The target is a PepSY domain-containing protein from Endozoicomonas, possibly just one domain of it, and the binder is a nanobody.

Target sequence: MMESKTFFFLVAMFMAFCTSSFAKPPVPVAKPLSHIIKMLEGQGYRPIVDVSMNDGLWVVEAYKGSEKRALKVNPDSGEVVSDRPDD

Starting nanobody: QVQLVESGGGLVQAGDSLTLSCAASGRTISTYAAGWFRQHPGKEREFVASINGKGSLTYYADSVKGRFTISRDDVKNMVYLQMNSLKPEDTAVYYCAATPSSKIRLYEEGYDYWGQGTQVTVSS

Predicted complex (target, then binder):
């Protein structure tokens, strides 16, 4: 008669794949226009003359010193993505 | 030619509400930028609020933000300023202004047409 013993260690390692189920991620929120205007003024764009929205960007006409500027500003980050002379 | 006439001013107590109206005549202003400015005694005229021609964008001076609301009724050719939680420092002559533009105009030199003004006095 052969004697044979086999034993197993179960590594119950697995606890915790604690579920991190997101229903959905938070939606980024655009900055208020008032915050955008204050940021531009702090960068020396004053007075602010005109504001409109085009293709998802703020389009801002303002002076910097005596020079009129045409700006495009990202509403989410507040980044000035374009700054050109405004005729 | 556009004529603008403000109305609805008067004497009120601190904490009261008041609605200013701006009646436009001569032409429709339905595509015009509109704004409200005010002049305190002995001071220069200052920006209060603006609305674009479509009514989709508004902008307010910090001193009135959260208390004042600009609106428009293009069928009636009217612009309004709802003033809530009035303070003595809101005492001024209020002016309606309008100009052909699809944008918000924040700068008074950008407005072609002006009303004669209406007095608002807020007593404490």
């Amino acid at each position: 008669m052969m004697e044979s013993k086999t034993f197993f260690f179960l590594v119950a390692m697995f606890m915790a794949f604690c579920t991190s189920s997101f229903a959905k991620p938070p939606v980024p929120v655009a900055k208020p226009l008032s915050h955008i205007i204050k940021m531009l003024e702090g960068q020396g764009y004053r007075p602010i003359v005109d504001v409109s929205m085009n293709d998802g960007l703020w389009v801002v006409e303002a002076y910097k010193g005596s020079e009129k500027r045409a700006l495009k500003v990202n509403p989410d980050s507040g980044e000035v993505v374009s700054d050109r002379p405004d005729d | 030619q556009v004529q603008l006439v403000e109305s609805g001013g008067g004497l009120v107590q601190a904490g009261d509400s008041l609605t200013l109206s701006c009646a436009a005549s001569g032409r429709t202003i339905s595509t015009y930028a509109a704004g409200w400015f005010r002049q305190h005694p002995g001071k220069e005229r200052e920006f209060v609020a603006s609305i674009n021609g479509k009514g989709s964008l508004t902008y307010y001076a910090d001193s009135v933000k959260g208390r004042f609301t600009i609106s428009r009724d293009d069928v009636k050719n009217m612009v309004y300023l709802q003033m809530n939680s009035l303070k003595p420092e809101d005492t001024a002559v209020y002016y309606c202004a309008a100009t052909p533009s699809s944008k918000i105009r924040l700068y008074e030199e950008g407005y072609d047409y002006w009303g004669q003004g209406t007095q608002v006095t807020v007593s404490s």

The site combines helical residues L33, S34 and I37, loop residues P47 and I48, and strand residues V49 to S52 and W58. Numbering is sequential along each chain and follows no antibody scheme. All structures and binding effects here are model predictions, so experiments might show something different.

The binder's CDR3 loop runs along the target strand, with I104 and L106 forming backbone hydrogen bonds to target V51 and V49. Binder K103 lies against target D50 and S52, R105 forms a salt bridge with D50, L106 meets I48, and Y107 covers P47 and V49. In CDR2, L57 rests on target W58 and Y59 on the helix. Framework residues D62 and K65 add a salt bridge to target K38 and a hydrogen bond to S34, respectively. Each step mutates the incumbent, meaning the best design so far.

Step 1. If K103N is made, binding is predicted to be poorer. The lysine lay against target D50 and S52, and the shorter, uncharged asparagine may not replace it beside the aspartate. The variant has no reliable pose, so its contacts are unknown.

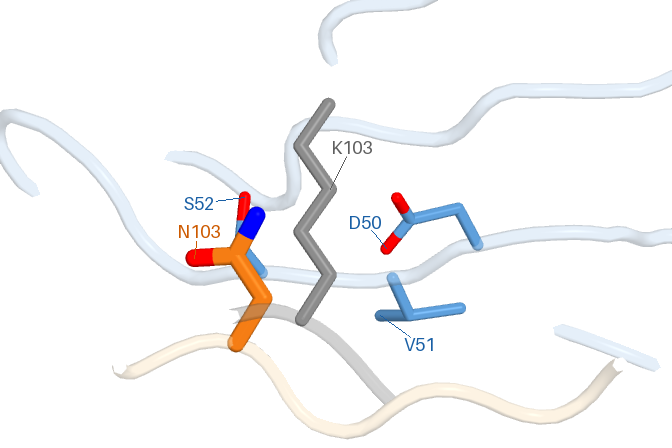
K103N near target D50, V51 and S52, with the old side chain gray, the new one orange and target residues blue. Only one of the repeated predictions is pictured each time, with dashes for its possible hydrogen bonds; some don't hold up in repeat predictions, and the text doesn't count them.

Step 2. Here the binder carries K103L, which is predicted to underperform the incumbent badly. Again the complex cannot be placed with confidence. Both replacements remove a positive charge near target D50, and a hydrophobic leucine may suit that polar spot even less than asparagine.

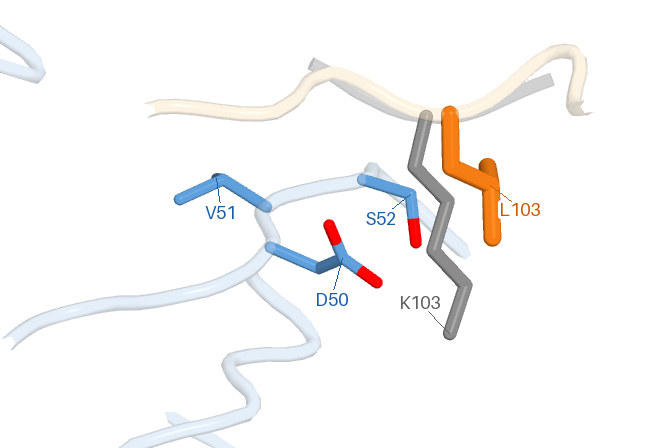
K103L laid onto the earlier pose, with target D50, V51 and S52.

Step 3. With I104L and R105Q, predicted binding ranks far above the incumbent's. Leucine keeps the backbone hydrogen bond to target V51 and now also packs against that valine. Glutamine gives up the salt bridge and only grazes target V49 and D50. This step alone cannot divide the credit, and both mutations carry forward.

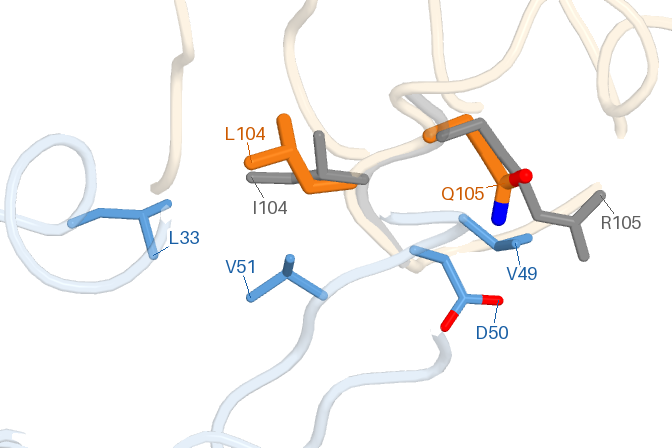
I104L and R105Q with target L33, V49, D50 and V51.

Step 4. The prediction for L104I is strongly affinity-reducing, with no dependable pose. This reversal leaves Q105 in place, so it isolates the value of L104. Isoleucine branches closer to the backbone than leucine, which probably puts its bulk in a poorer position to meet target V51.

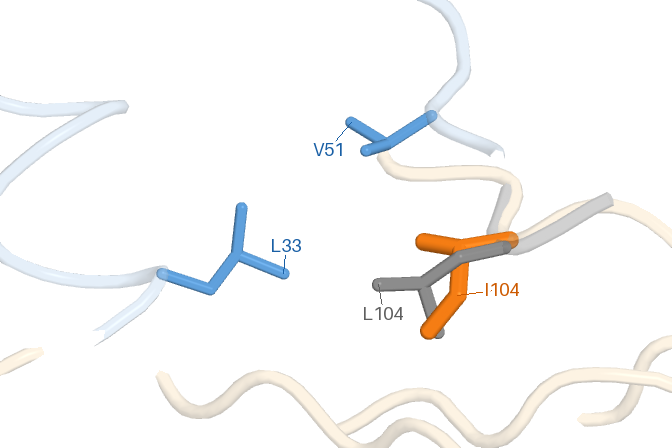
L104I laid onto the earlier pose, with target L33 and V51.

Step 5. The variant with Q105L and L106R is predicted to lose much of its affinity, and its placement is uncertain. Q105 contributed little contact, whereas L106 sat against target I48. Putting a charge on that hydrophobic surface is a plausible cost, though the two mutations are not separated.

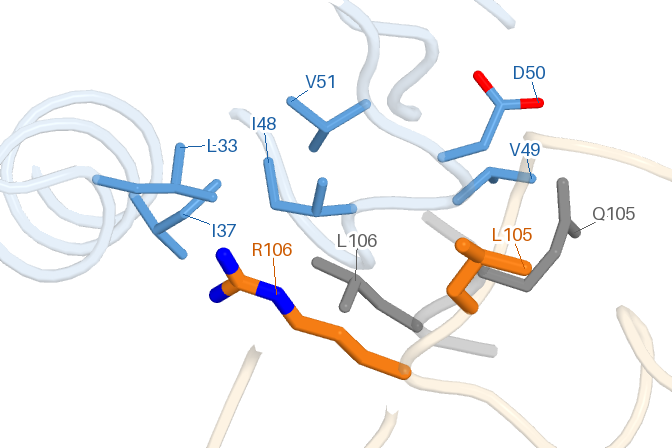
Q105L and L106R laid onto the earlier pose, with target L33, I37 and I48 to V51.

Step 6. When it comes to L57A, modelled binding gets far worse. The leucine rested on the broad ring of target W58. No trustworthy pose emerges, but alanine's single methyl group is probably too small to cover that surface.

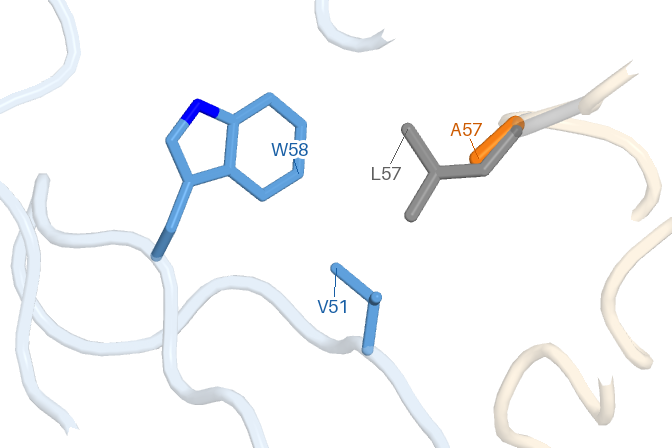
L57A laid onto the earlier pose, with target V51 and W58.

Step 7. If L104S and Y107K are made, binding is expected to be much poorer. The old side chains covered target V51, P47 and V49, all nonpolar. The new contacts are unresolved, but either a small polar serine or a charged lysine could be a poor partner there.

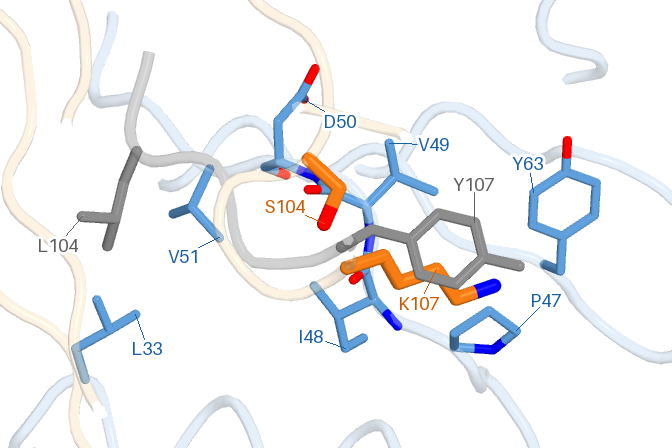
L104S and Y107K laid onto the earlier pose, with target residues including P47, V49 and V51.

Step 8. Here the binder carries K103Y and L104F, and is predicted to fall far short of the incumbent, with no convincing pose. In the incumbent, K103 also forms a salt bridge with target E61, which tyrosine cannot make. Phenylalanine may crowd the space leucine fills beside target V51. Either could be responsible.

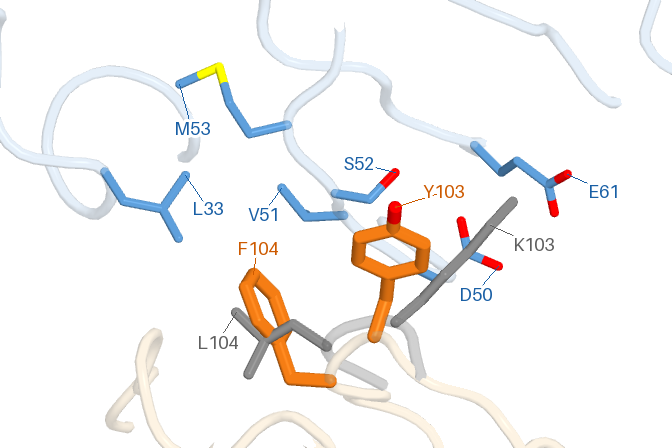
K103Y and L104F laid onto the earlier pose, with target L33, D50 to M53 and E61.

Step 9. With T58L and Q105R, the binder ranks above the incumbent in predicted binding. Arginine restores the salt bridge with target D50 and lies against V49 and D50, which glutamine only brushed. Binder position 58 hardly reaches target L33 as either threonine or leucine. The salt bridge is an appealing explanation, but neither mutation is tested alone. Both carry forward.

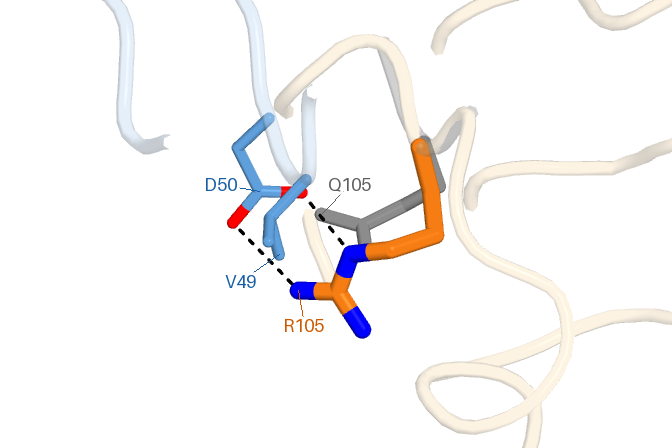
Q105R with target V49 and D50.

Step 10. The prediction for L58R with R105W is strongly affinity-reducing, and the binding geometry is unclear. Tryptophan cannot pair with the charge of target D50, while the new arginine would bring a charge near hydrophobic target L33. Both changes may contribute.

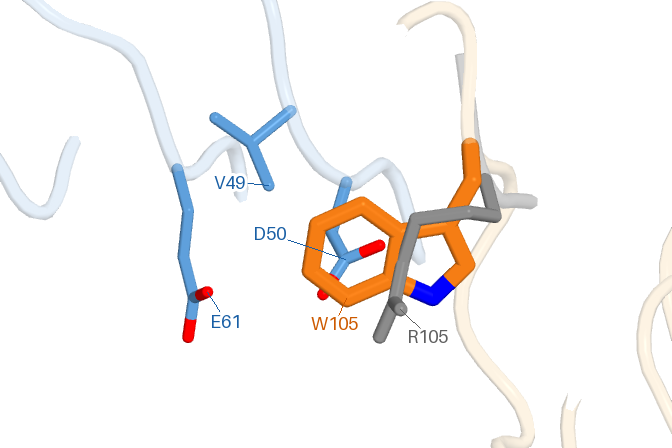
R105W laid onto the earlier pose, with target V49, D50 and E61.

Step 11. The variant with L57M and L104K loses a great deal of predicted affinity and has no settled pose. The two leucines met target W58 and V51. Methionine is hydrophobic but more flexible, and lysine puts a charge beside the valine, so either contact might suffer.

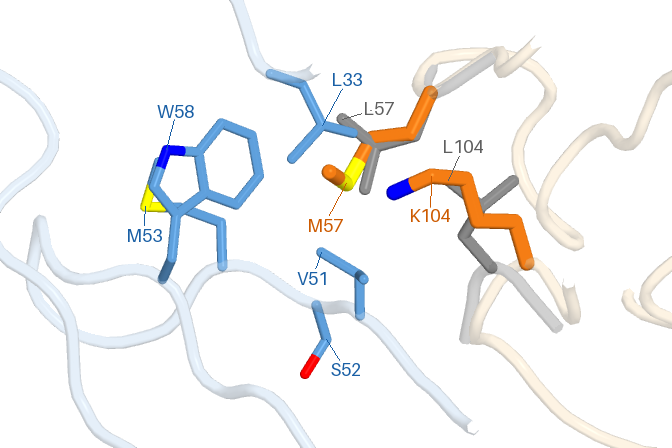
L57M and L104K laid onto the earlier pose, with target L33, V51 to M53 and W58.

Step 12. Turning to L104I with R105S, computed binding gets far worse. The new contacts cannot be read reliably. Isoleucine was already unfavorable in step 4, and serine cannot form the salt bridge to target D50, which may add to the loss.

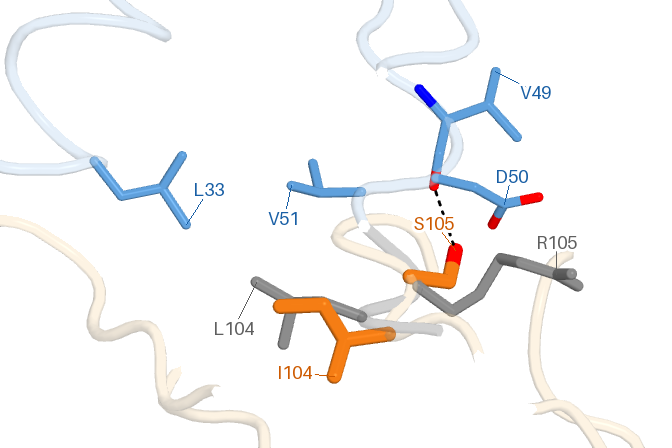
L104I and R105S with target L33, V49, D50 and V51.

Step 13. If L106V is made, binding is predicted to be much poorer. The backbone hydrogen bond to target V49 survives, but the contact with I48 disappears. Valine seems too short to reach it, which suggests that strand pairing needs side-chain packing to support it.

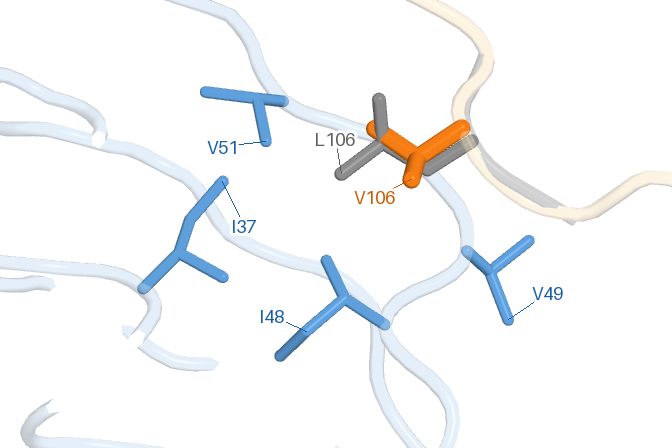
L106V with target I37, I48, V49 and V51.

Step 14. Here the binder carries L57F and T99V, and is modelled to bind less well than the incumbent. Phenylalanine keeps the contact with target W58 and adds S52 and M53, while binder position 99 has no consistent target contact either way. Binder R105 stops packing against target D50, so the interface may shift, but the cause is not isolated.

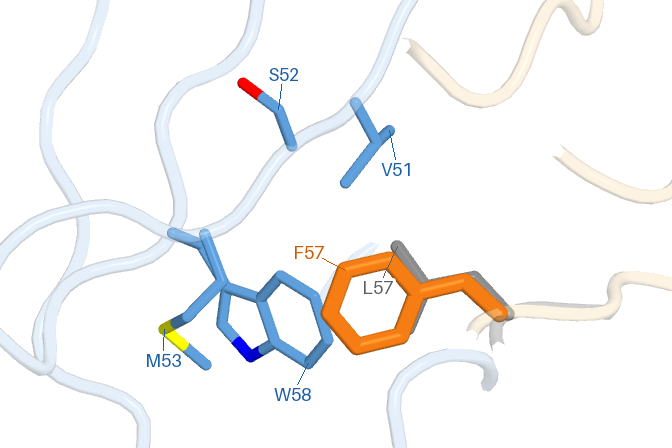
L57F with target V51, S52, M53 and W58.

Step 15. With L57Y, predicted binding ranks below the incumbent's. Tyrosine touches target M53 as well as W58, so the contacts do not explain the decline. Touching more residues need not mean a better fit.

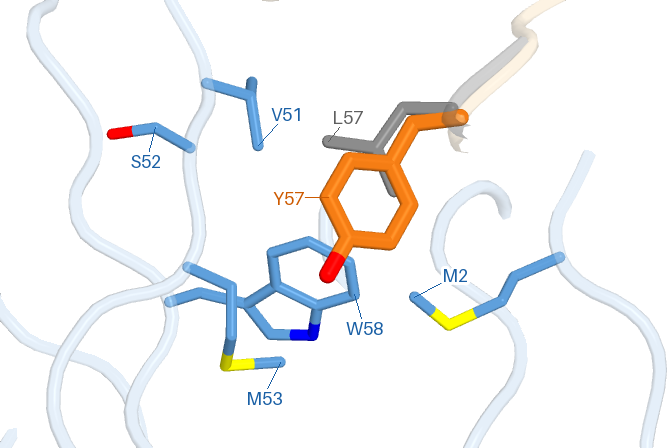
L57Y with target M2, V51, S52, M53 and W58.

Step 16. The prediction for Y107L is affinity-enhancing. Leucine covers target P47 and V49 as tyrosine did, while binder R105 loses its packing against D50 but keeps the salt bridge. The contacts offer no clear reason for the gain, though a smaller aliphatic side chain may fit this nonpolar patch better. The mutation is kept.

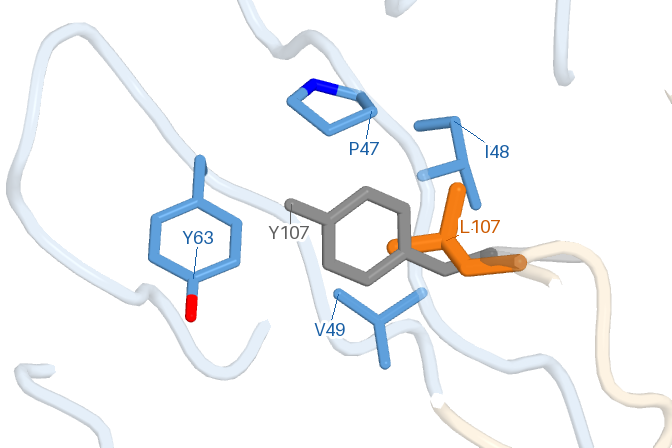
Y107L with target P47, I48, V49 and Y63.

The best design overall carries T58L, I104L and Y107L, with position 105 back at its original arginine. It is predicted to bind far better than the start, and its interface is modelled with confidence.

Final nanobody: QVQLVESGGGLVQAGDSLTLSCAASGRTISTYAAGWFRQHPGKEREFVASINGKGSLLYYADSVKGRFTISRDDVKNMVYLQMNSLKPEDTAVYYCAATPSSKLRLLEEGYDYWGQGTQVTVSS

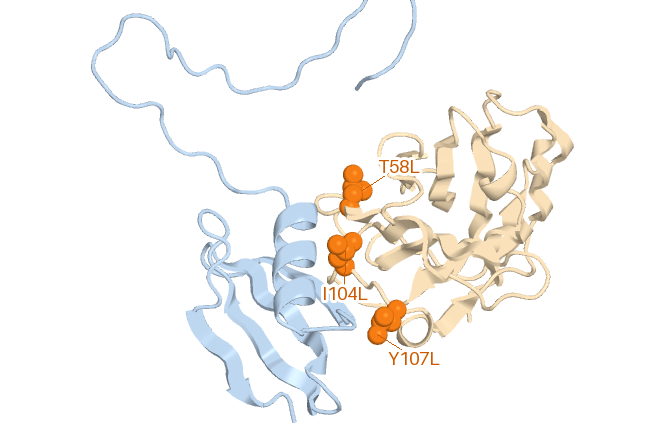
The final complex, with the target pale blue, the binder pale orange and side chains that differ from the start as orange spheres.

Against this target, the predictions favor a CDR3 that pairs its backbone with target V49 and V51 and places leucines at binder positions 104, 106 and 107, against V51, I48 and the P47/V49 patch. Shape matters as well as hydrophobicity, since even L104I and L106V are costly. They also favor positive side chains at binder 103 and 105 near target D50, although the evidence for R105 comes only from paired mutations.

In CDR2, leucine at 57 is the preferred partner for target W58, ahead of both smaller and aromatic replacements. Binder Y59 and K65 contact the helix but are never varied, and the contribution of L58 remains uncertain. The predictions argue against removing the charge at 103, shortening the leucines at 57 and 106, and, more tentatively, placing polar or charged side chains at 104, 106 or 107.